# Mutations in a minibinder against a CHAP domain-containing protein

An arginine stood out in the histidine-rich binding site of the target, a CHAP domain-containing protein, where it occupied a loop just ahead of the chain's only cysteine. All structures and outcomes described here were computed with a predictive model, and none came from a laboratory measurement of binding.

Target sequence: MWNKQAAIDHLNAHAHAGSTGRCAAYTRQAIEAGGGGVILHRKHSAKDFGSSLTSAGFVEQPAGQTPQAGDVVIIQPIPGHPHGHMAMFNGSLWVSDFKQLHGFYPGHSYRVHKPDYKIYRHP

Starting binder, 83 residues: MKLSKEEKKIFRLIMAAIAHEIITFLQKKGTKEAKKMAEDLEDLTDELYDLALQKGLIEMEDDVEELTPEEVMKEVKDYIKKN

Here is the predicted structure of the unmutated complex.
Amino acid sequence: MWNKQAAIDHLNAHAHAGSTGRCAAYTRQAIEAGGGGVILHRKHSAKDFGSSLTSAGFVEQPAGQTPQAGDVVIIQPIPGHPHGHMAMFNGSLWVSDFKQLHGFYPGHSYRVHKPDYKIYRHP
Amino acid sequence: MKLSKEEKKIFRLIMAAIAHEIITFLQKKGTKEAKKMAEDLEDLTDELYDLALQKGLIEMEDDVEELTPEEVMKEVKDYIKKN
Repeated sequence: MWNKQAAIDHLNAHAHAGSTGRCAAYTRQAIEAGGGGVILHRKHSAKDFGSSLTSAGFVEQPAGQTPQAGDVVIIQPIPGHPHGHMAMFNGSLWVSDFKQLHGFYPGHSYRVHKPDYKIYRHP
Repeated sequence: MKLSKEEKKIFRLIMAAIAHEIITFLQKKGTKEAKKMAEDLEDLTDELYDLALQKGLIEMEDDVEELTPEEVMKEVKDYIKKN
């Protein structure tokens, strides 16, 4: 059984105050720290991790729901940011390779463009 | 620009160390102005990584070791001692 608190604890312990350019690696490794046989197929870009999450037992959530601890967001690219973004909600903040103070969109350009996103939850 | 694989790796780690230390310093200072600056720098650092990738100063890495802020700082310090 996947232990979401272990995943969250791992992410909180490793996340920086600012970006390291490695959002997918940090989020993937935190998810895998939750154990229970949850392993994500690796992708070159964060934007492509949706299928990795569903293959590992995460379920895409309807739009507009209040986030829950352990939820994972996959955000599509914007101009100048071709890889998209990936983060997990820790119960208070969205966290990737850094603790994101302004919600799941990781930066100003993302907040202006508001690209499509999908949220995934493990039962 | 033509950086070696090792130079691109250390460049990314230096960027990460600086961002973490500056943002942490401002958050710790805790005034309204310092917190606003920390938020602005958070946004800036996110933009800088995508620009650095576009300019060839760093590489997209598929299988990388996740490092804590303290481990990044140690690697940066060790690099500086050697070079």

In the starting model, the binder's first helix lay along the target loop running from His16 to Arg22. Its second helix presented a row of acidic side chains to target His81 and the region from Phe98 to Arg111. A binder loop then passed target Arg42, His44, Tyr26 and Gln29, leading into a third helix beside target His16. Each round mutated the best design so far and was judged against it.

## Round 1: Tyr49Asn

Tyr49Asn, in the binder's second helix, improved the modelled interface and was carried forward. Tyrosine had rested against target Ser19, Thr20 and Gly21. Asparagine stayed against Thr20 and Gly21 while hydrogen bonding to the side chain and backbone of Ser19, although binder Arg12 and Asp62 lost hydrogen bonds elsewhere. A smaller residue may have suited this stretch of loop better than a rigid aromatic ring.

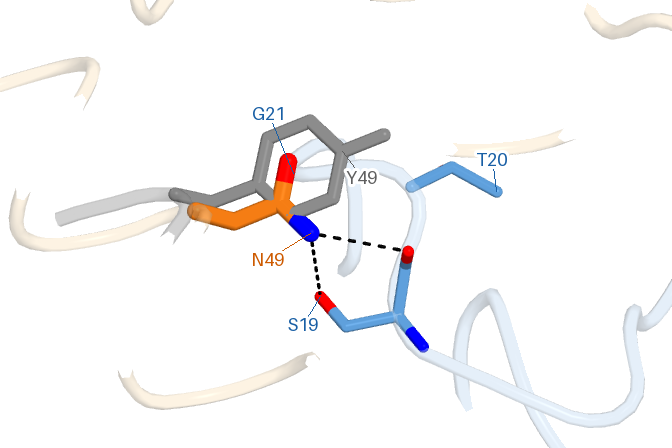
Tyr49Asn beside target Ser19, Thr20 and Gly21, with the old side chain in gray, the new one in orange and target residues in blue. The close-ups each come from a single predicted structure, whose polar contacts are dashed; the text counts only contacts that most of the models share.

## Round 2: Asp62Arg

With Asp62Arg in the binder loop, the modelled interface deteriorated sharply, and the mutation was dropped. Aspartate had formed a salt bridge with target Arg22. The variant could not be placed on the target with confidence, so its contacts were unknown, but repulsion between the new arginine and Arg22 was a plausible cause.

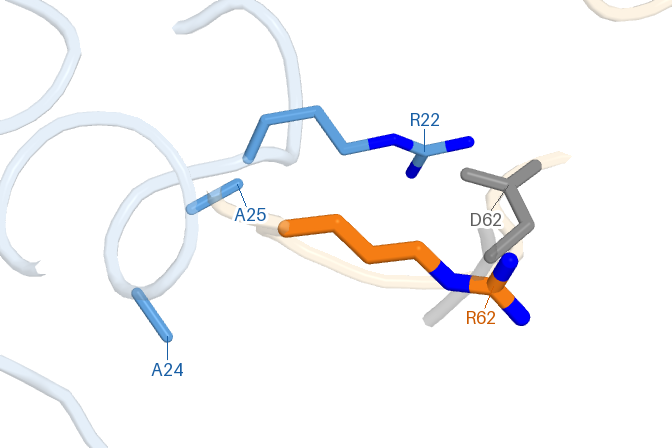
Asp62Arg near target Arg22, Ala24 and Ala25, with the variant laid onto the earlier design's pose.

## Round 3: Leu67Tyr

The modelled interface deteriorated after the loop mutation Leu67Tyr, so leucine stayed. Both residues used their backbone to hydrogen bond with target His16 and Tyr26, and the contacts therefore did not explain the difference. The larger ring may simply have been harder to accommodate.

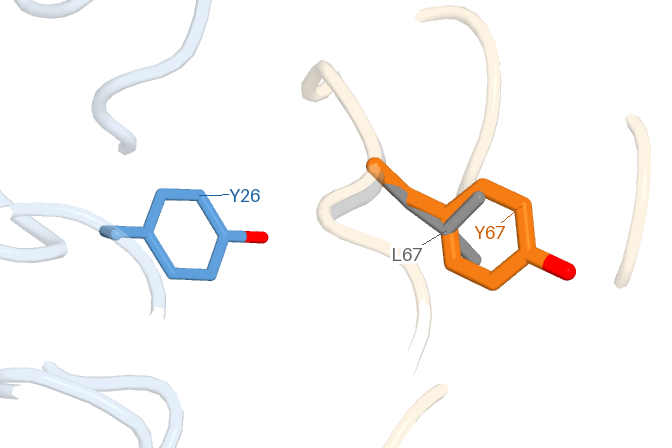
Leu67Tyr next to target Tyr26.

## Round 4: Glu66Lys

Glu66Lys reversed a charge in the binder loop, and the modelled interface deteriorated. Glutamate had lain against target Tyr26 and Gln29, whereas lysine touched only Gln29. Binder Leu67 lost its backbone hydrogen bond to target His16, and binder Asn49 its bond to the side chain of target Ser19. New contacts from nearby binder residues to target Ala25 and His14 apparently did not compensate, and the mutation was not kept.

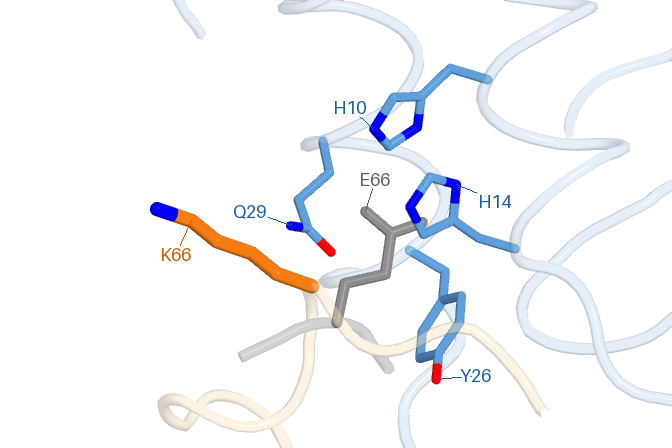
Glu66Lys among target His10, His14, Tyr26 and Gln29.

## Round 5: Asn49Met

Asn49Met improved the modelled interface greatly and became part of the best design so far. Methionine gave up asparagine's hydrogen bonds to target Ser19 and lay along Ser19, Thr20 and Gly21. Binder Arg12 regained a hydrogen bond to the backbone of target Thr20, while binder Thr45 lost one to that of Ser19. Since tyrosine had touched the same residues, the advantage probably lay in fit: a flexible nonpolar chain can follow a loop closely without burying polar groups.

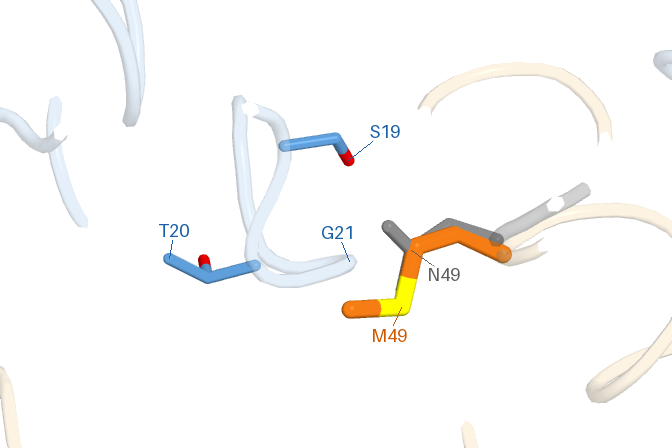
Asn49Met against target Ser19, Thr20 and Gly21.

## Round 6: Asp46Leu

In the second helix, Asp46Leu improved the modelled interface and was retained. Aspartate had only grazed target Ser19, His81, Phe98, Pro106, Gly107 and Tyr110. Leucine settled against Ser19, His81, Pro106 and Tyr110, and binder Asp63 gained a salt bridge with target Arg42. This ring-lined patch probably favored a hydrophobic side chain over a carboxylate, which is costly to remove from water.

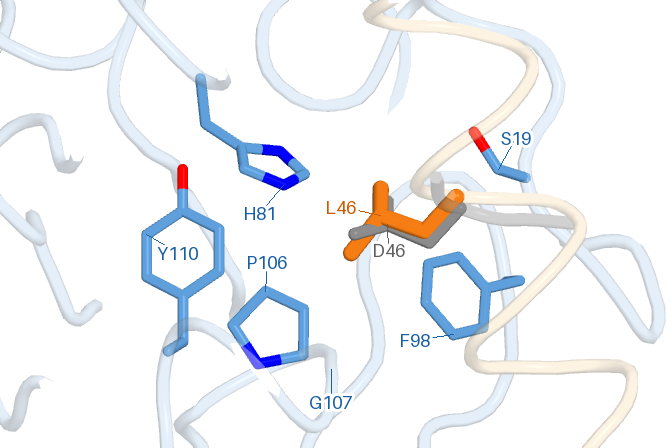
Asp46Leu among target Ser19, His81, Phe98, Pro106, Gly107 and Tyr110.

## Round 7: Val64Ala

Val64Ala left the modelled interface about the same and was not adopted. The valine backbone had hydrogen bonded to target Gln29, whereas alanine made no lasting contact with the target. The salt bridge from binder Asp63 to target Arg42 also disappeared, suggesting that neither interaction was essential at this stage.

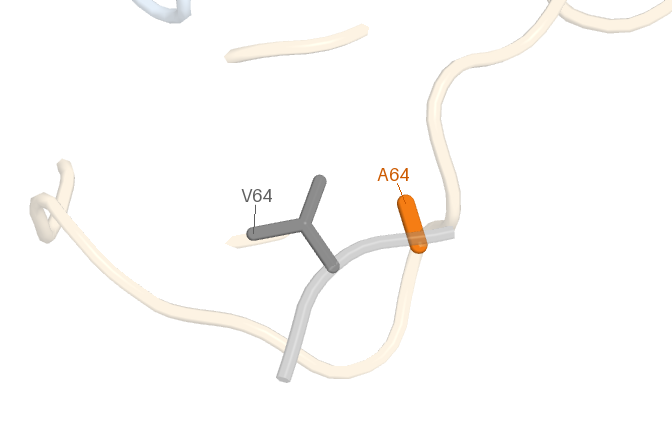
Val64Ala, with the old binder laid onto the new pose and no target residue close enough to be drawn.

## Round 8: Glu65Pro and Glu66Val

Glu65Pro and Glu66Val entered the binder loop together, and the modelled interface improved; both were carried forward. Glu65 had made no consistent contact, but the proline backbone accepted a hydrogen bond from target Arg22. Valine kept glutamate's contacts with target Tyr26 and Gln29, added His14 and Ala25, and bonded to Gln29 through its backbone.

The backbones of binder Asp62 and Val64 also gained hydrogen bonds, to target Arg28 and Arg22 respectively, while binder Arg12 lost touch with target Thr20. Proline and valine both restrict backbone motion and may have held the loop in a complementary shape, though neither could be credited alone.

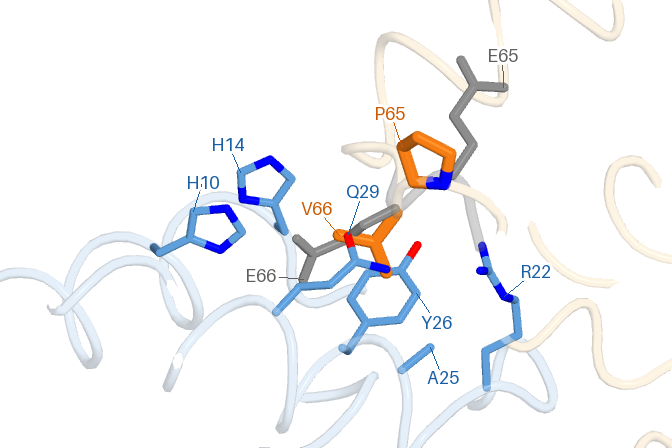
Glu65Pro and Glu66Val near target His14, Arg22, Ala25, Tyr26 and Gln29.

## Round 9: Ala38Ile and Asp62Ser

The pair Ala38Ile and Asp62Ser made little difference to the modelled interface, and neither was kept. In the second helix, alanine had brushed target Leu101, and isoleucine found no stable partner. In the loop, serine preserved the backbone hydrogen bond to target Arg28 but lost aspartate's bond to target His44. Binder Asp43 gained hydrogen bonds to target Ser109 as binder Glu39 and Glu42 lost contact with Leu101, so gains and losses may have cancelled.

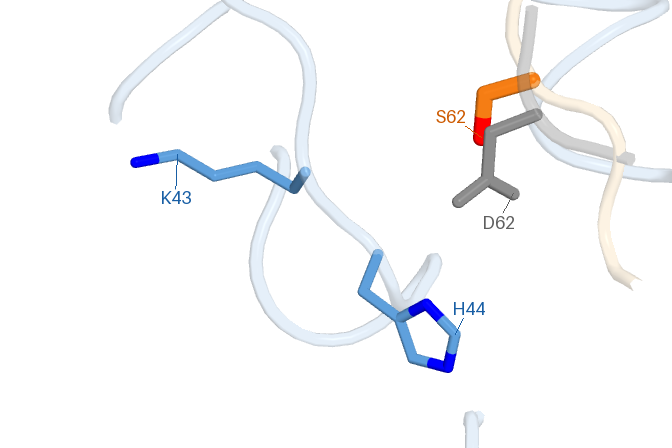
Asp62Ser beside target Lys43 and His44.

## Round 10: Asp62Pro

The modelled interface held steady with Asp62Pro, and aspartate remained in place. Like serine, proline kept the backbone bond to target Arg28 and lacked the bond to target His44. In this version of the loop, position 62 appeared to work mainly through its main chain. The earlier arginine result thus more likely reflected added positive charge or bulk than a missing acid.

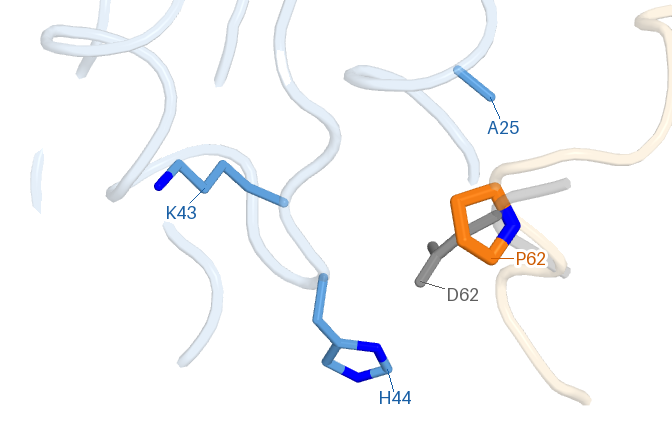
Asp62Pro with target Ala25, Lys43 and His44.

## Round 11: Leu46Tyr

Leu46Tyr produced no clear change in the modelled interface and was set aside. Tyrosine shared leucine's contacts with target Ser19, Pro106 and Tyr110, but exchanged His81 for Phe98 and Gly107. Nearby, binder Asp43 lost its contact with Gly107 and its hydrogen bond to the backbone of target His108. The patch seemed to have room for an aromatic ring without rewarding it.

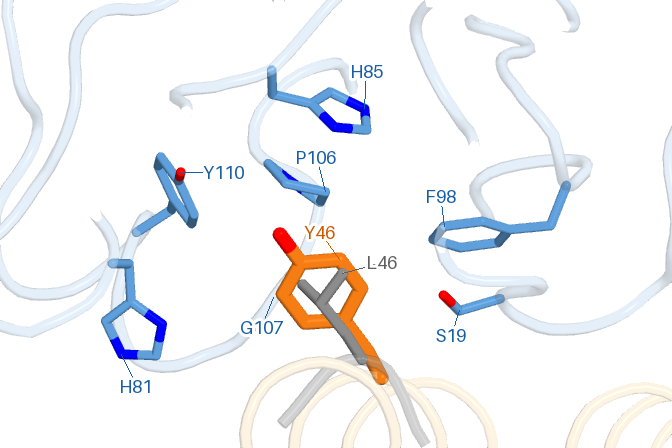
Leu46Tyr surrounded by target Ser19, His81, Phe98, Pro106, Gly107 and Tyr110.

## Round 12: Met49Leu

After Met49Leu, the modelled interface was essentially unchanged, and methionine stayed. Leucine covered the same target residues, Ser19, Thr20 and Gly21. This suggested that the position called for a medium-sized nonpolar side chain, with no particular need for sulfur or an unbranched shape.

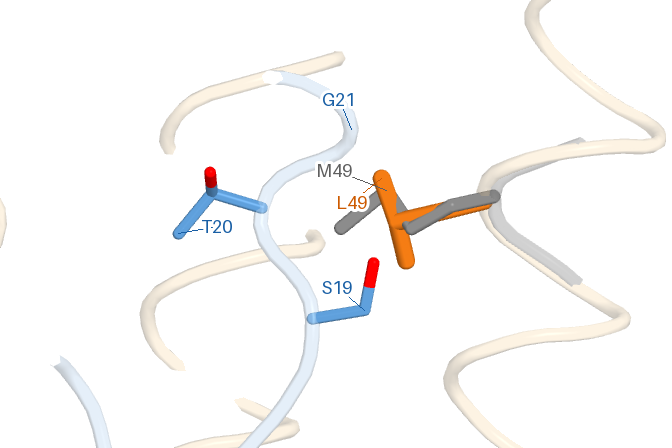
Met49Leu alongside target Ser19, Thr20 and Gly21.

## Round 13: Asp63Ala

Removing a loop charge with Asp63Ala neither improved nor worsened the modelled interface appreciably. The salt bridge to target Arg42 vanished, and alanine made only glancing contact with target Arg28 and Arg42. The ion pair evidently added little, as is common where water competes for both charges. The mutation was not carried forward.

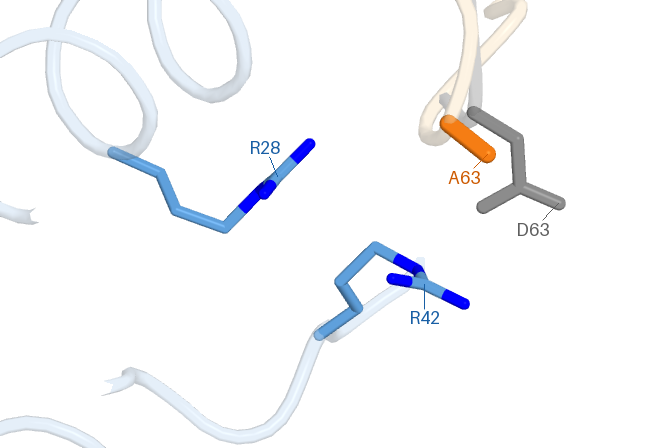
Asp63Ala near target Arg28 and Arg42.

## Round 14: Pro69Ser

Pro69Ser, at the start of the third helix, caused the modelled interface to deteriorate severely and was discarded. Proline had sat against target His16, while the serine variant had no reliable predicted placement. The proline ring may have both supplied a surface for the histidine and steadied the junction of loop and helix, roles that a small, flexible, polar residue would fill poorly.

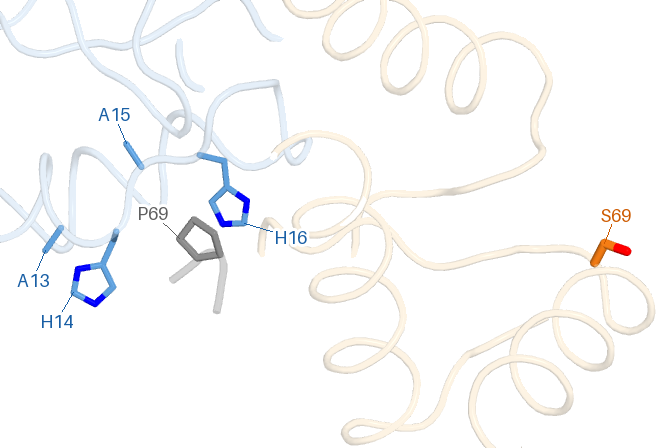
Pro69Ser near target Ala13, His14, Ala15 and His16, with the variant laid onto the earlier design's pose.

## Round 15: Leu67Ile

Leu67Ile gave a modelled interface comparable to that of the best design so far, which kept its leucine. The backbone hydrogen bonds to target His16 and Tyr26 persisted, and binder Thr45 and Asp62 gained contacts with target Ser19 and His44, respectively. Taken with the tyrosine variant, this pointed to a preference for an aliphatic residue of moderate size.

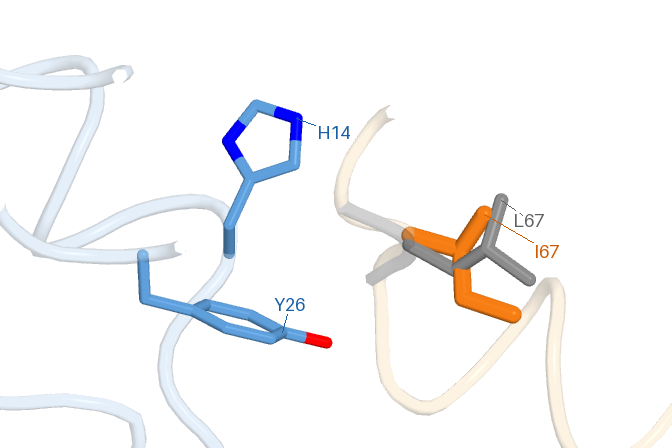
Leu67Ile beside target His14 and Tyr26.

## Round 16: Met49His and Val66Met

When Met49His was combined with Val66Met, the modelled interface deteriorated, and both were dropped. Histidine still covered target Ser19, Thr20 and Gly21 and added a hydrogen bond to the Ser19 backbone. Methionine at position 66 kept most of valine's contacts but traded target His14 for Arg22. Among other shifts, binder Glu61 lost its backbone bond to Arg22, while binder Asp62 gained a salt bridge to it. A polar ring at 49, a longer chain at 66, or both could have been responsible.

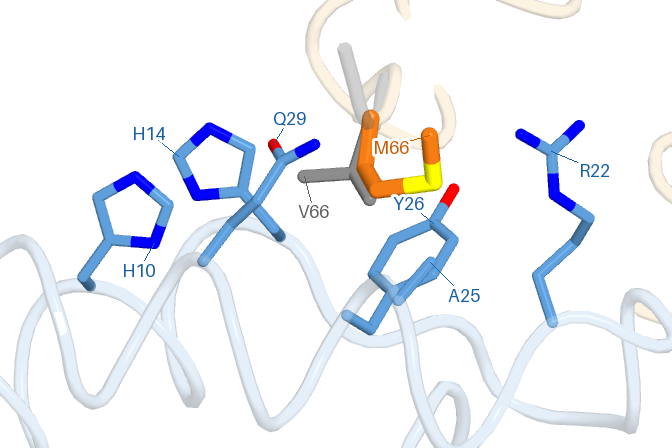
Val66Met among target His14, Arg22, Ala25, Tyr26 and Gln29.

## Round 17: Ala16Ser

In the binder's first helix, Ala16Ser left the modelled interface much as it was and was not retained. Serine touched target Thr20 as alanine had, and its hydroxyl gained no hydrogen bond to the target. Elsewhere, binder Thr45 reached target Ser19, and binder Pro65 lost its bond to target Arg22. Either small residue seemed acceptable.

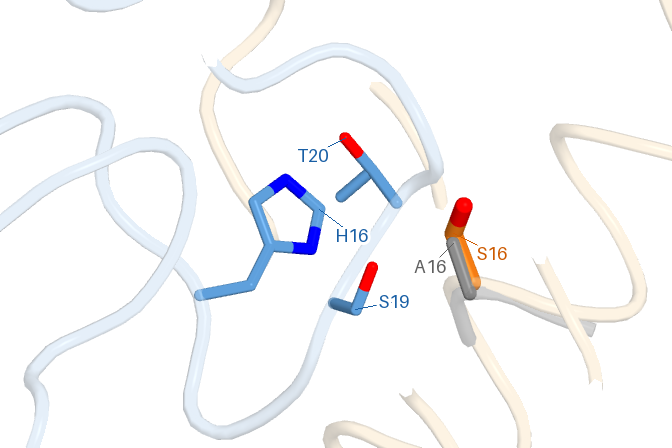
Binder mutation Ala16Ser with target His16, Ser19 and Thr20.

## Round 18: Asp63Gln

Asp63Gln had no appreciable effect on the modelled interface, so aspartate was kept. Glutamine lay against target Arg42 and replaced the salt bridge with a hydrogen bond, while binder Asp62 formed a salt bridge with target Arg28. As with alanine, a negative charge at position 63 appeared dispensable.

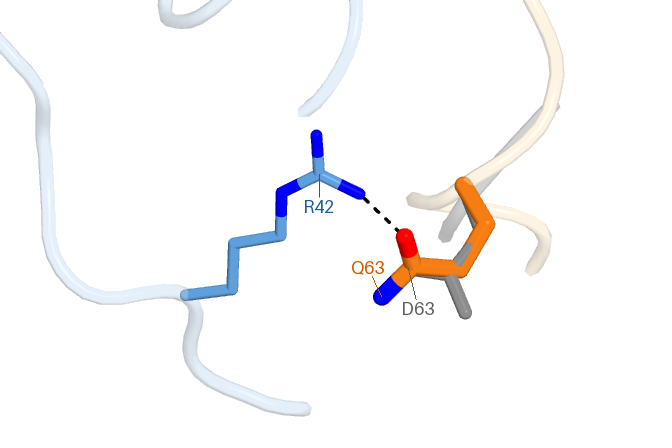
Asp63Gln next to target Arg42.

## The final design

The best design overall came from round 8 and differed from the start by Asp46Leu, Tyr49Met, Glu65Pro and Glu66Val. Its modelled interface was greatly improved over the starting one and was predicted with confidence.

Final sequence: MKLSKEEKKIFRLIMAAIAHEIITFLQKKGTKEAKKMAEDLEDLTLELMDLALQKGLIEMEDDVPVLTPEEVMKEVKDYIKKN

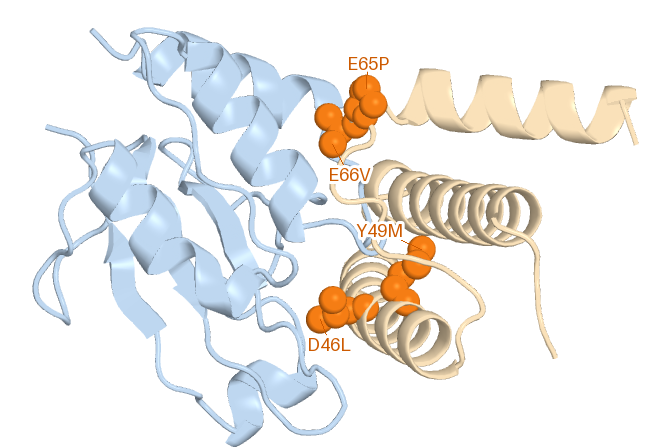
The whole final complex, with the target in pale blue, the binder in pale orange and the side chains that differ from the start as orange spheres.

## What the predictions favored

On the binder's second helix, the predictions favored methionine or leucine at position 49, lying along target Ser19 to Gly21. At position 46 they favored leucine or tyrosine, filling the patch beside target Pro106 and Tyr110. Binder Glu39, Glu42, Asp43, Glu47 and Asp50 supplied polar contacts around these positions, but were never varied.

In the binder loop, the predictions favored a main chain able to hydrogen bond with target His16, Arg22, Tyr26, Arg28 and Gln29. The preferred residues were Pro65 and Val66 as a pair, leucine or isoleucine at 67, and Pro69 opening the third helix against target His16. Binder positions 16, 38, 63 and 64 tolerated the replacements tried, and position 62 accepted serine or proline.

The clearest things to avoid in the binder were arginine at 62 and serine in place of Pro69. The predictions also disfavored lysine at 66, tyrosine at 67, aspartate at 46, tyrosine or asparagine at 49, and His49 combined with Met66. Overall, close nonpolar fit and a well-placed loop backbone appeared to matter more for predicted binding than additional side-chain hydrogen bonds or salt bridges.